Target, a DUF4166 domain-containing protein from Pseudomonadota: MTSLMQQALGADWDALPPALKAHYGSGRIRDVGHLDIAYPGFMQGYLSLLSLFGALVNRAGQQLSTIVDKQIEGGRQSWRRTITYPDGRIRRFNSHWIHAGGNRLIEFVNPVLGLEMVVAVRDGVLRYQGRRFVAKLGPWLLTIPENWVLGHTTIVETAIDDVRFRMDFRLTHPLFGEVFRYAGVFEARSEATTR

Starting binder: SKEQLLMEMFWSAQALIMFLQFKANGGKEKERKALLKFLDFAEENGSDGMKEFVKQVRDHVDQ

Predicted structure:
């Protein structure tokens, strides 16, 4: 069984370090780690609106305890993120992914809004680059230039050692600058792995 | 330019609103004409990205 990332990377999958192969493994995978979430103050209201539609997170913080549960459901992969804040409050940020052919993946944060990205590996580093936003309006599918919405997405993932990896997600708009960022360190665990 | 980008952000939002209203109201001819007229304006004054977006919306008008 091959994961969506393995399908998108093809032969380049072999260049991923062990920590990233575990993170993008097939089956049920749980990432455990911490996130830093940051954005400029002017984005607060917009992010609160977006989070009602499942897009991004509307509360900044540092070293936030985070769990990401991933599994394949009917040819798609779900990602369920649970972020715990110092006051004990929880934020959830969910999405599902599909392989769109070649090295393209689309992440949907709700039934309407998706982000198409391309992936590549260079020197053991996995990089995502945003291409365009996707709006699924009932039976109608539209692709929208990224700068008309939130701007350009970059994600950089590197292994720290054989089991831990670092990820850095940034969203940068040509008019508004970096409008959102989250980054952290995680270790992936397989559901097939018992105590 | 930054001004062109701002205008196209507004134009795309307007087109989507008109498209959704047209579909929600059952495809009325008056709304179809208004939508197509706006799409013509946006295409004529827009960048290549806008022209591509307008093509996509036009393709969906009669679907």
């Amino acid at each position: 069984m091959t994961s969506l990332m393995q399908q998108a990377l093809g032969a380049d999958w072999d260049a991923l370090p062990p920590a990233l192969k575990a993170h993008y493994g097939s089956g049920r995978i749980r990432d455990v780690g911490h996130l830093d979430i940051a954005y400029p103050g002017f984005m607060q209201g917009y992010l609160s609106l977006l989070s009602l539609f499942g897009a991004l997170v509307n509360r900044a913080g540092q070293q936030l305890s985070t769990i990401v549960d991933k599994q394949i459901e009917g040819g798609r992969q779900s990602w369920r993120r649970t972020i715990t804040y110092p006051d004990g409050r929880i934020r959830r940020f969910n999405s599902h992914w599909i392989h769109a052919g070649g090295n393209r993946l689309i992440e949907f944060v709700n039934p309407v809004l998706g982000l198409e990205m391309v992936v590549a590996v260079r020197d053991g580093v996995l990089r995502y680059q945003g291409r365009r936003f996707v709006a699924k309006l009932g039976p109608w599918l539209l692709t929208i230039p990224e700068n008309w919405v939130l701007g350009h997405t970059t994600i950089v993932e590197t292994a720290i050692d054989d089991v831990r990896f670092r990820m850095d997600f940034r969203l940068t708009h040509p008019l508004f600058g970096e409008v959102f960022r989250y980054a952290g360190v995680f270790e992936a665990r397989s559901e097939a792995t018992t105590r | 330019s930054k001004e062109q980008l701002l205008m196209e952000m507004f134009w795309s939002a307007q087109a989507l609103i008109m498209f959704l209203q047209f579909k929600a109201n059952g495809g009325k001819e008056k709304e179809r004409k208004a939508l197509l007229k706006f799409l013509d304006f946006a295409e004529e004054n827009g960048s290549d990205g806008m022209k591509e977006f307008v093509k996509q919306v036009r393709d969906h008008v009669d679907q």

All structures and outcomes below were predicted computationally, and none was tested by experiment.

The first step, E8->F, changed a binder helix 1 glutamate that lay against target W148. Its predicted effect on binding was unfavorable, so the starting binder remained the baseline. The variant could not be placed reliably on the target, leaving no contacts to explain the loss.

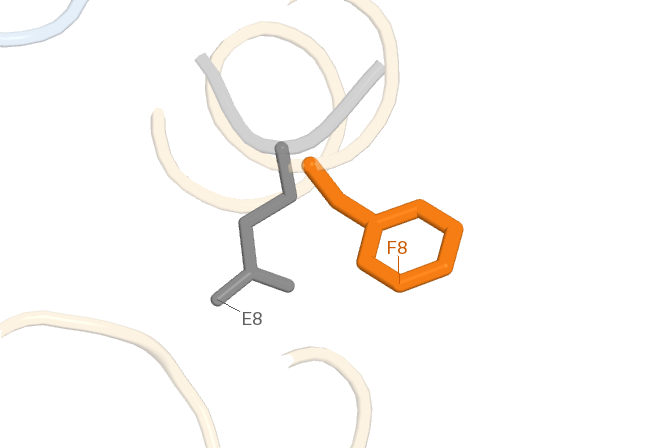
E8->F, with the old binder overlaid on the new pose, the old side chain gray and the new one orange; target residues, blue in close-ups, are here too distant to draw. The close-ups each come from a single predicted structure, whose polar contacts are dashed; the text counts only contacts that most of the models share.

E52->T altered a binder helix 3 residue with no persistent target contact. The mutation reduced predicted binding, and the binding mode became uncertain. Threonine favors helices less than glutamate does, so the effect may have been indirect.

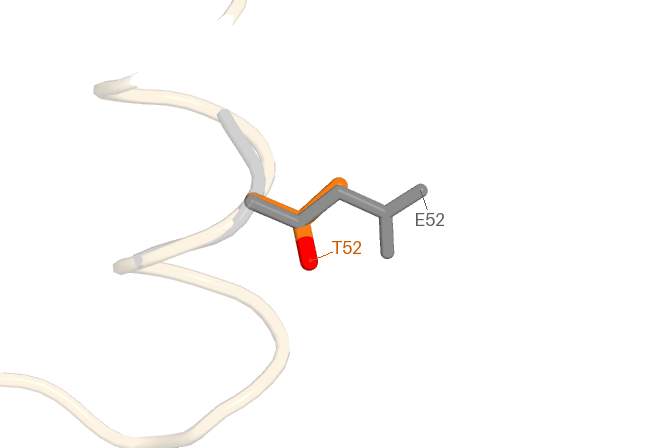
E52->T, with the old binder overlaid on the new pose and no target residue near enough to draw.

E8->D shortened the binder's acidic side chain beside target W148. The computed verdict was neutral, and E8 was retained. Aspartate still met W148, suggesting that this contact did not need the full length of glutamate.

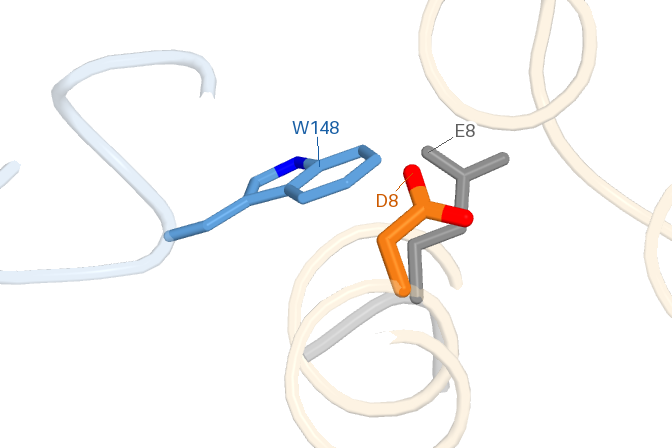
E8->D with target W148.

M9->S replaced a binder helix 1 methionine that also rested on target W148. Modelled binding was weaker than that of the baseline, and no dependable pose emerged. Serine was probably too small and polar to cover the tryptophan ring.

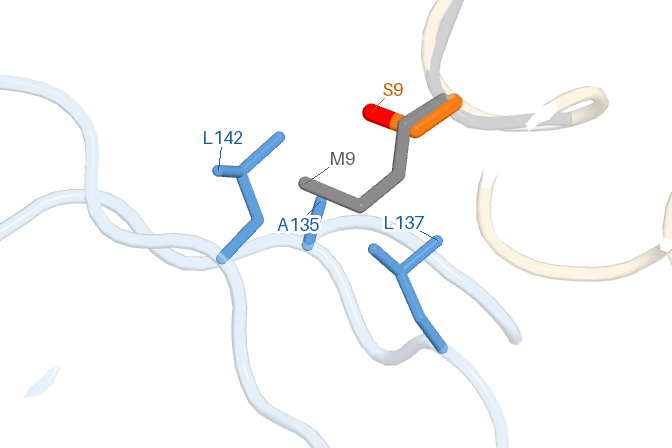
M9->S with target A135, L137 and L142, the old binder overlaid on the new pose.

L16->I was evaluated in binder helix 1, where leucine only grazed target L137 and L142. The prediction was favorable, and the variant became the baseline. Isoleucine brushed the same residues plus target I144, while binder V57 gained contact with L142. Moving the branch point nearer the backbone may have let the helices settle better against these hydrophobic strand residues.

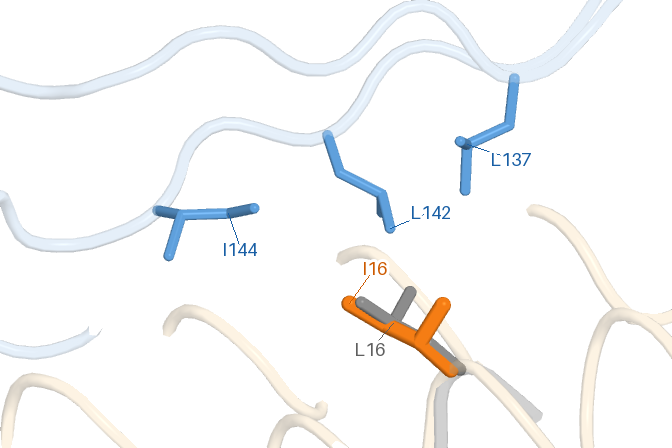
L16->I with target L137, L142 and I144.

L20->V trimmed a binder helix 1 leucine in contact with target L137. It lowered predicted binding. Valine still reached L137, but binder M9 lost contact with target H173, so the shorter side chain may have shifted how the helix sat.

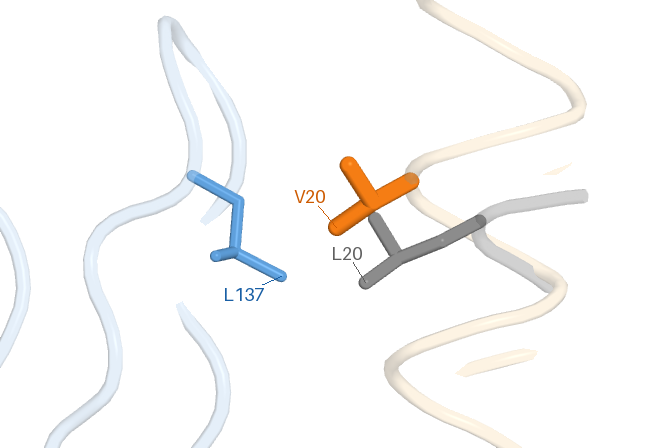
L20->V with target L137.

H60->P replaced a binder helix 3 histidine that touched target W140 and L142 and hydrogen-bonded to the backbone of target L141. The predicted result was a loss. Of these interactions, proline kept only the W140 contact. Binder I16 closed onto L142, V57 moved from L142 to W140, and Q56 gained a backbone hydrogen bond with W140, while binder L20 and K23 lost target L137 and W140, respectively. Proline cannot donate a hydrogen bond and tends to distort helices, which could account for the rearrangement.

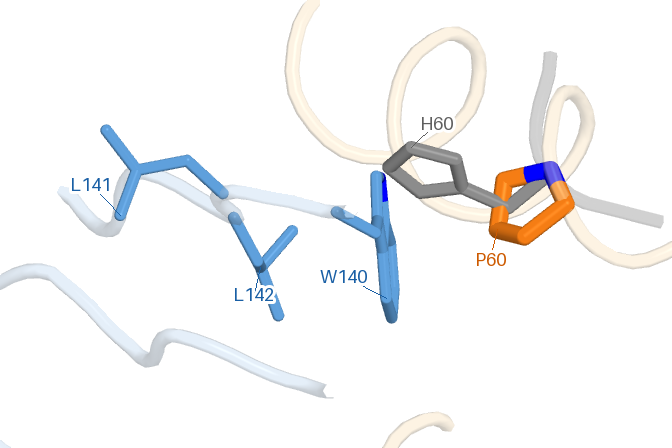
H60->P with target W140, L141 and L142.

M50->E put a charge in binder helix 3 where methionine had lain against target W148. Computed binding was far weaker than that of the baseline, with no reliable placement. Burying a carboxylate in place of a nonpolar side chain was probably costly.

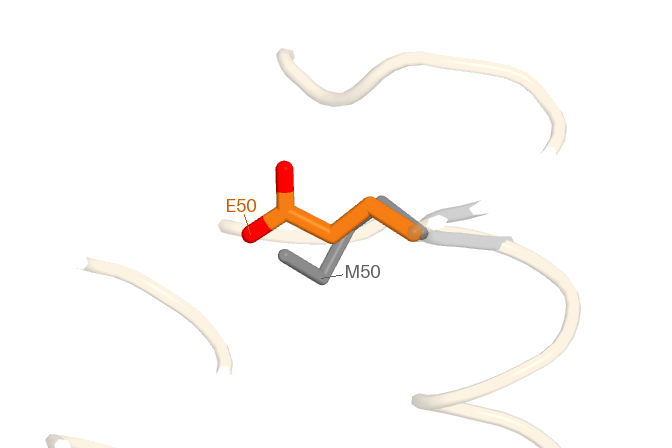
M50->E, with the old binder overlaid on the new pose and no target residue within drawing range.

G49->Y added an aromatic ring at a binder helix 3 position that only skimmed target W148. The prediction was strongly unfavorable, and the complex was poorly defined. The ring may have been too bulky for this site.

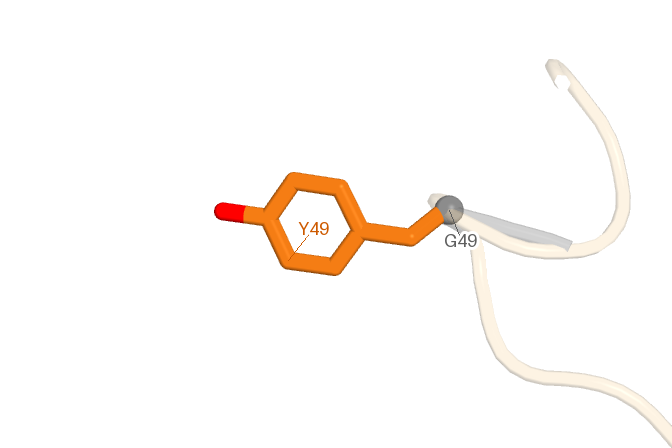
G49->Y, with the old binder overlaid on the new pose and no target residue close enough to show.

G49->E exchanged the same binder glycine, at the edge of target W148, for glutamate. This boosted predicted binding and was carried into the baseline. E49 rested against P145 in a target loop. Its flexible methylene groups plausibly suited the proline ring, and replacing glycine may also have steadied the helix.

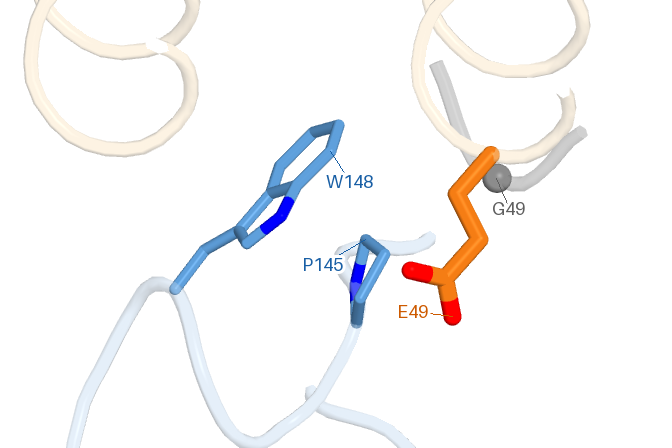
G49->E with target P145 and W148.

I17->R changed a binder helix 1 residue that made no lasting contact with the target. The computed verdict was a gain, and R17 joined the baseline. Arginine made no lasting contact either, so the interface did not explain the result. A charged, helix-favoring residue may simply have suited this part of the binder.

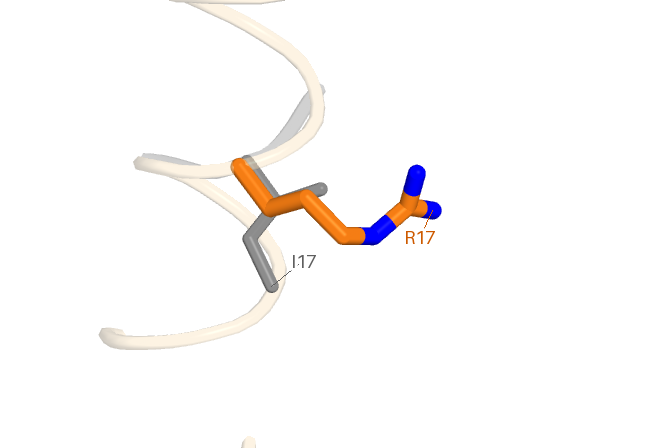
I17->R, with no target residue near enough to draw.

K2->L replaced the lysine near the start of binder helix 1 that leaned on target L175. The variant was predicted to bind more weakly than the baseline. Leucine contacted target F176 instead, which apparently did not make up for losing the L175 contact or the charge.

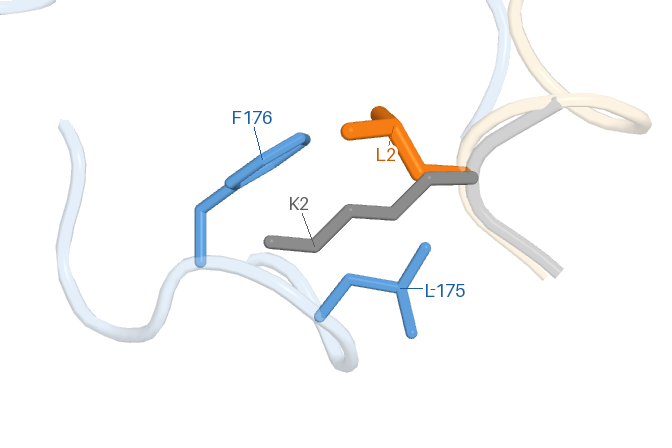
K2->L with target L175 and F176, the old binder overlaid on the new pose.

H60->E was evaluated on a baseline in which the binder histidine touched target W140 and hydrogen-bonded to the target L141 backbone. The predicted effect was unfavorable. Glutamate kept the W140 contact but not the bond, probably because a carboxylate cannot donate to a backbone carbonyl. Binder F19 gained target L137, while binder K23 and V57 lost target W140 and L142, respectively.

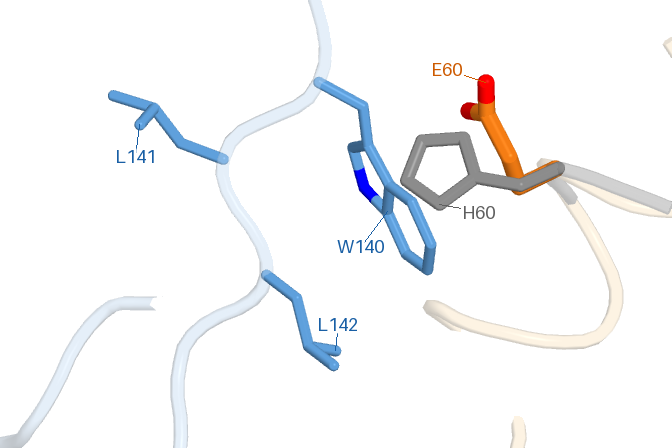
H60->E with target W140, L141 and L142.

H60->K placed lysine at the same binder site, next to target W140 and L141. It left predicted binding about as it was, and H60 stayed in the baseline. Lysine preserved both the W140 contact and the L141 backbone bond and also reached target L142. This supported the inference that the position favored a hydrogen-bond donor.

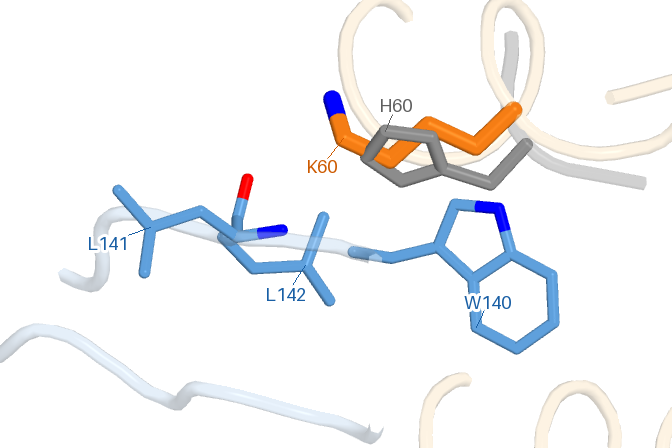
H60->K with target W140, L141 and L142.

E49->I substituted a branched hydrophobic residue for the binder glutamate on target P145. The modelled outcome was a loss. Isoleucine touched both P145 and target W148, and binder F19 gained target L137, so lost contacts were not the explanation. Its rigid branching or lack of charge may have fitted the site less well.

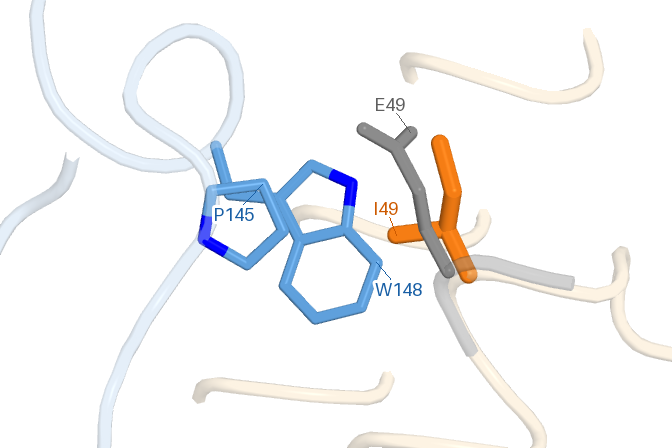
E49->I with target P145 and W148.

E8->F was tried again on the current baseline, where binder E8 still lay against target W148. Predicted binding was far weaker than that of the baseline, and no trustworthy pose was obtained. Since aspartate had been tolerated, either the lost charge or the added bulk may have been responsible.

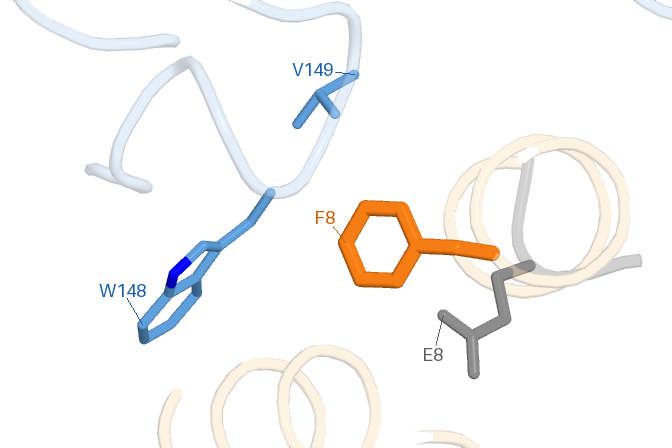
E8->F with target W148 and V149, the old binder overlaid on the new pose.

E49->F introduced phenylalanine where the binder glutamate met target P145. The prediction was strongly unfavorable, and the binder's position became uncertain. As with tyrosine, the likely cause was too little room for an aromatic ring.

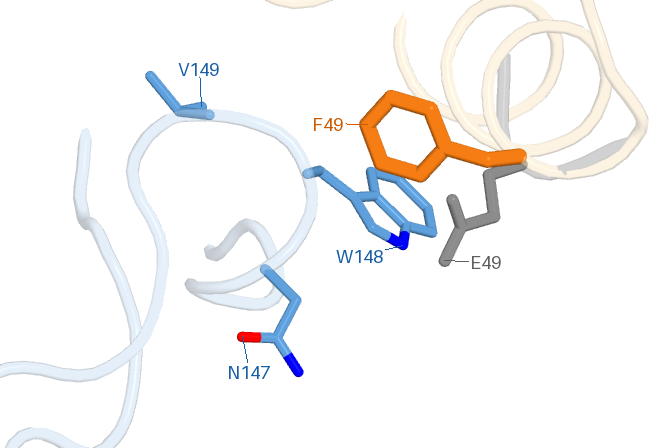
E49->F with target N147, W148 and V149, the old binder overlaid on the new pose.

The best design combined the mutations L16->I, I17->R and G49->E. It ranked far above the starting binder in predicted binding, and its interface was modelled with confidence.

Its sequence was: SKEQLLMEMFWSAQAIRMFLQFKANGGKEKERKALLKFLDFAEENGSDEMKEFVKQVRDHVDQ

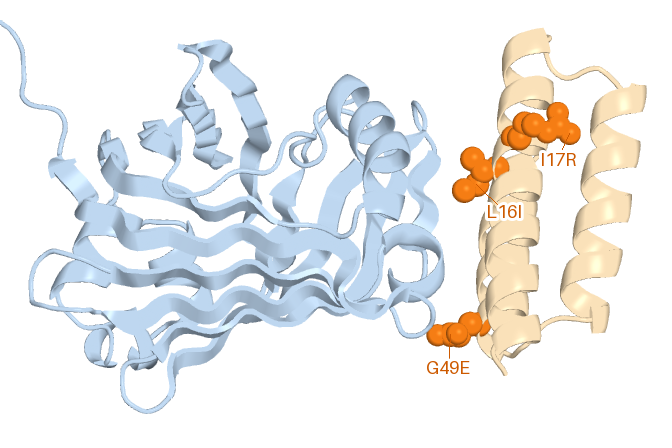
The final complex, with the target pale blue, the binder pale orange and the side chains that differ from the start shown as orange spheres.

Overall, the predictions favored a binder that surrounded target W148, here with E8, M9, S12, M50 and F53. Methionine was preferred to the polar replacements tried at binder positions 9 and 50, and an acidic residue to phenylalanine at position 8. Beside target P145, glutamate at binder position 49 outranked glycine, isoleucine and especially the aromatic residues.

Along the target strands, the models favored binder isoleucine at 16 against L142, leucine at 20 against L137, and a donor such as histidine or lysine at 60 for the L141 backbone. Binder F19 and K23 covered target W140, binder Q56 and V57 met target L142, and Q56 hydrogen-bonded to target T143, although none of these was varied. Target loop residue L175 was held by binder L5 and L6, also unvaried, and by K2, where lysine did better than leucine. Away from direct contact, arginine was preferred at binder position 17 and glutamate at 52. The predictions argued against aromatic rings at 8 and 49, a shorter side chain at 9 or 20, a negative charge at 50 or 60, and proline at 60.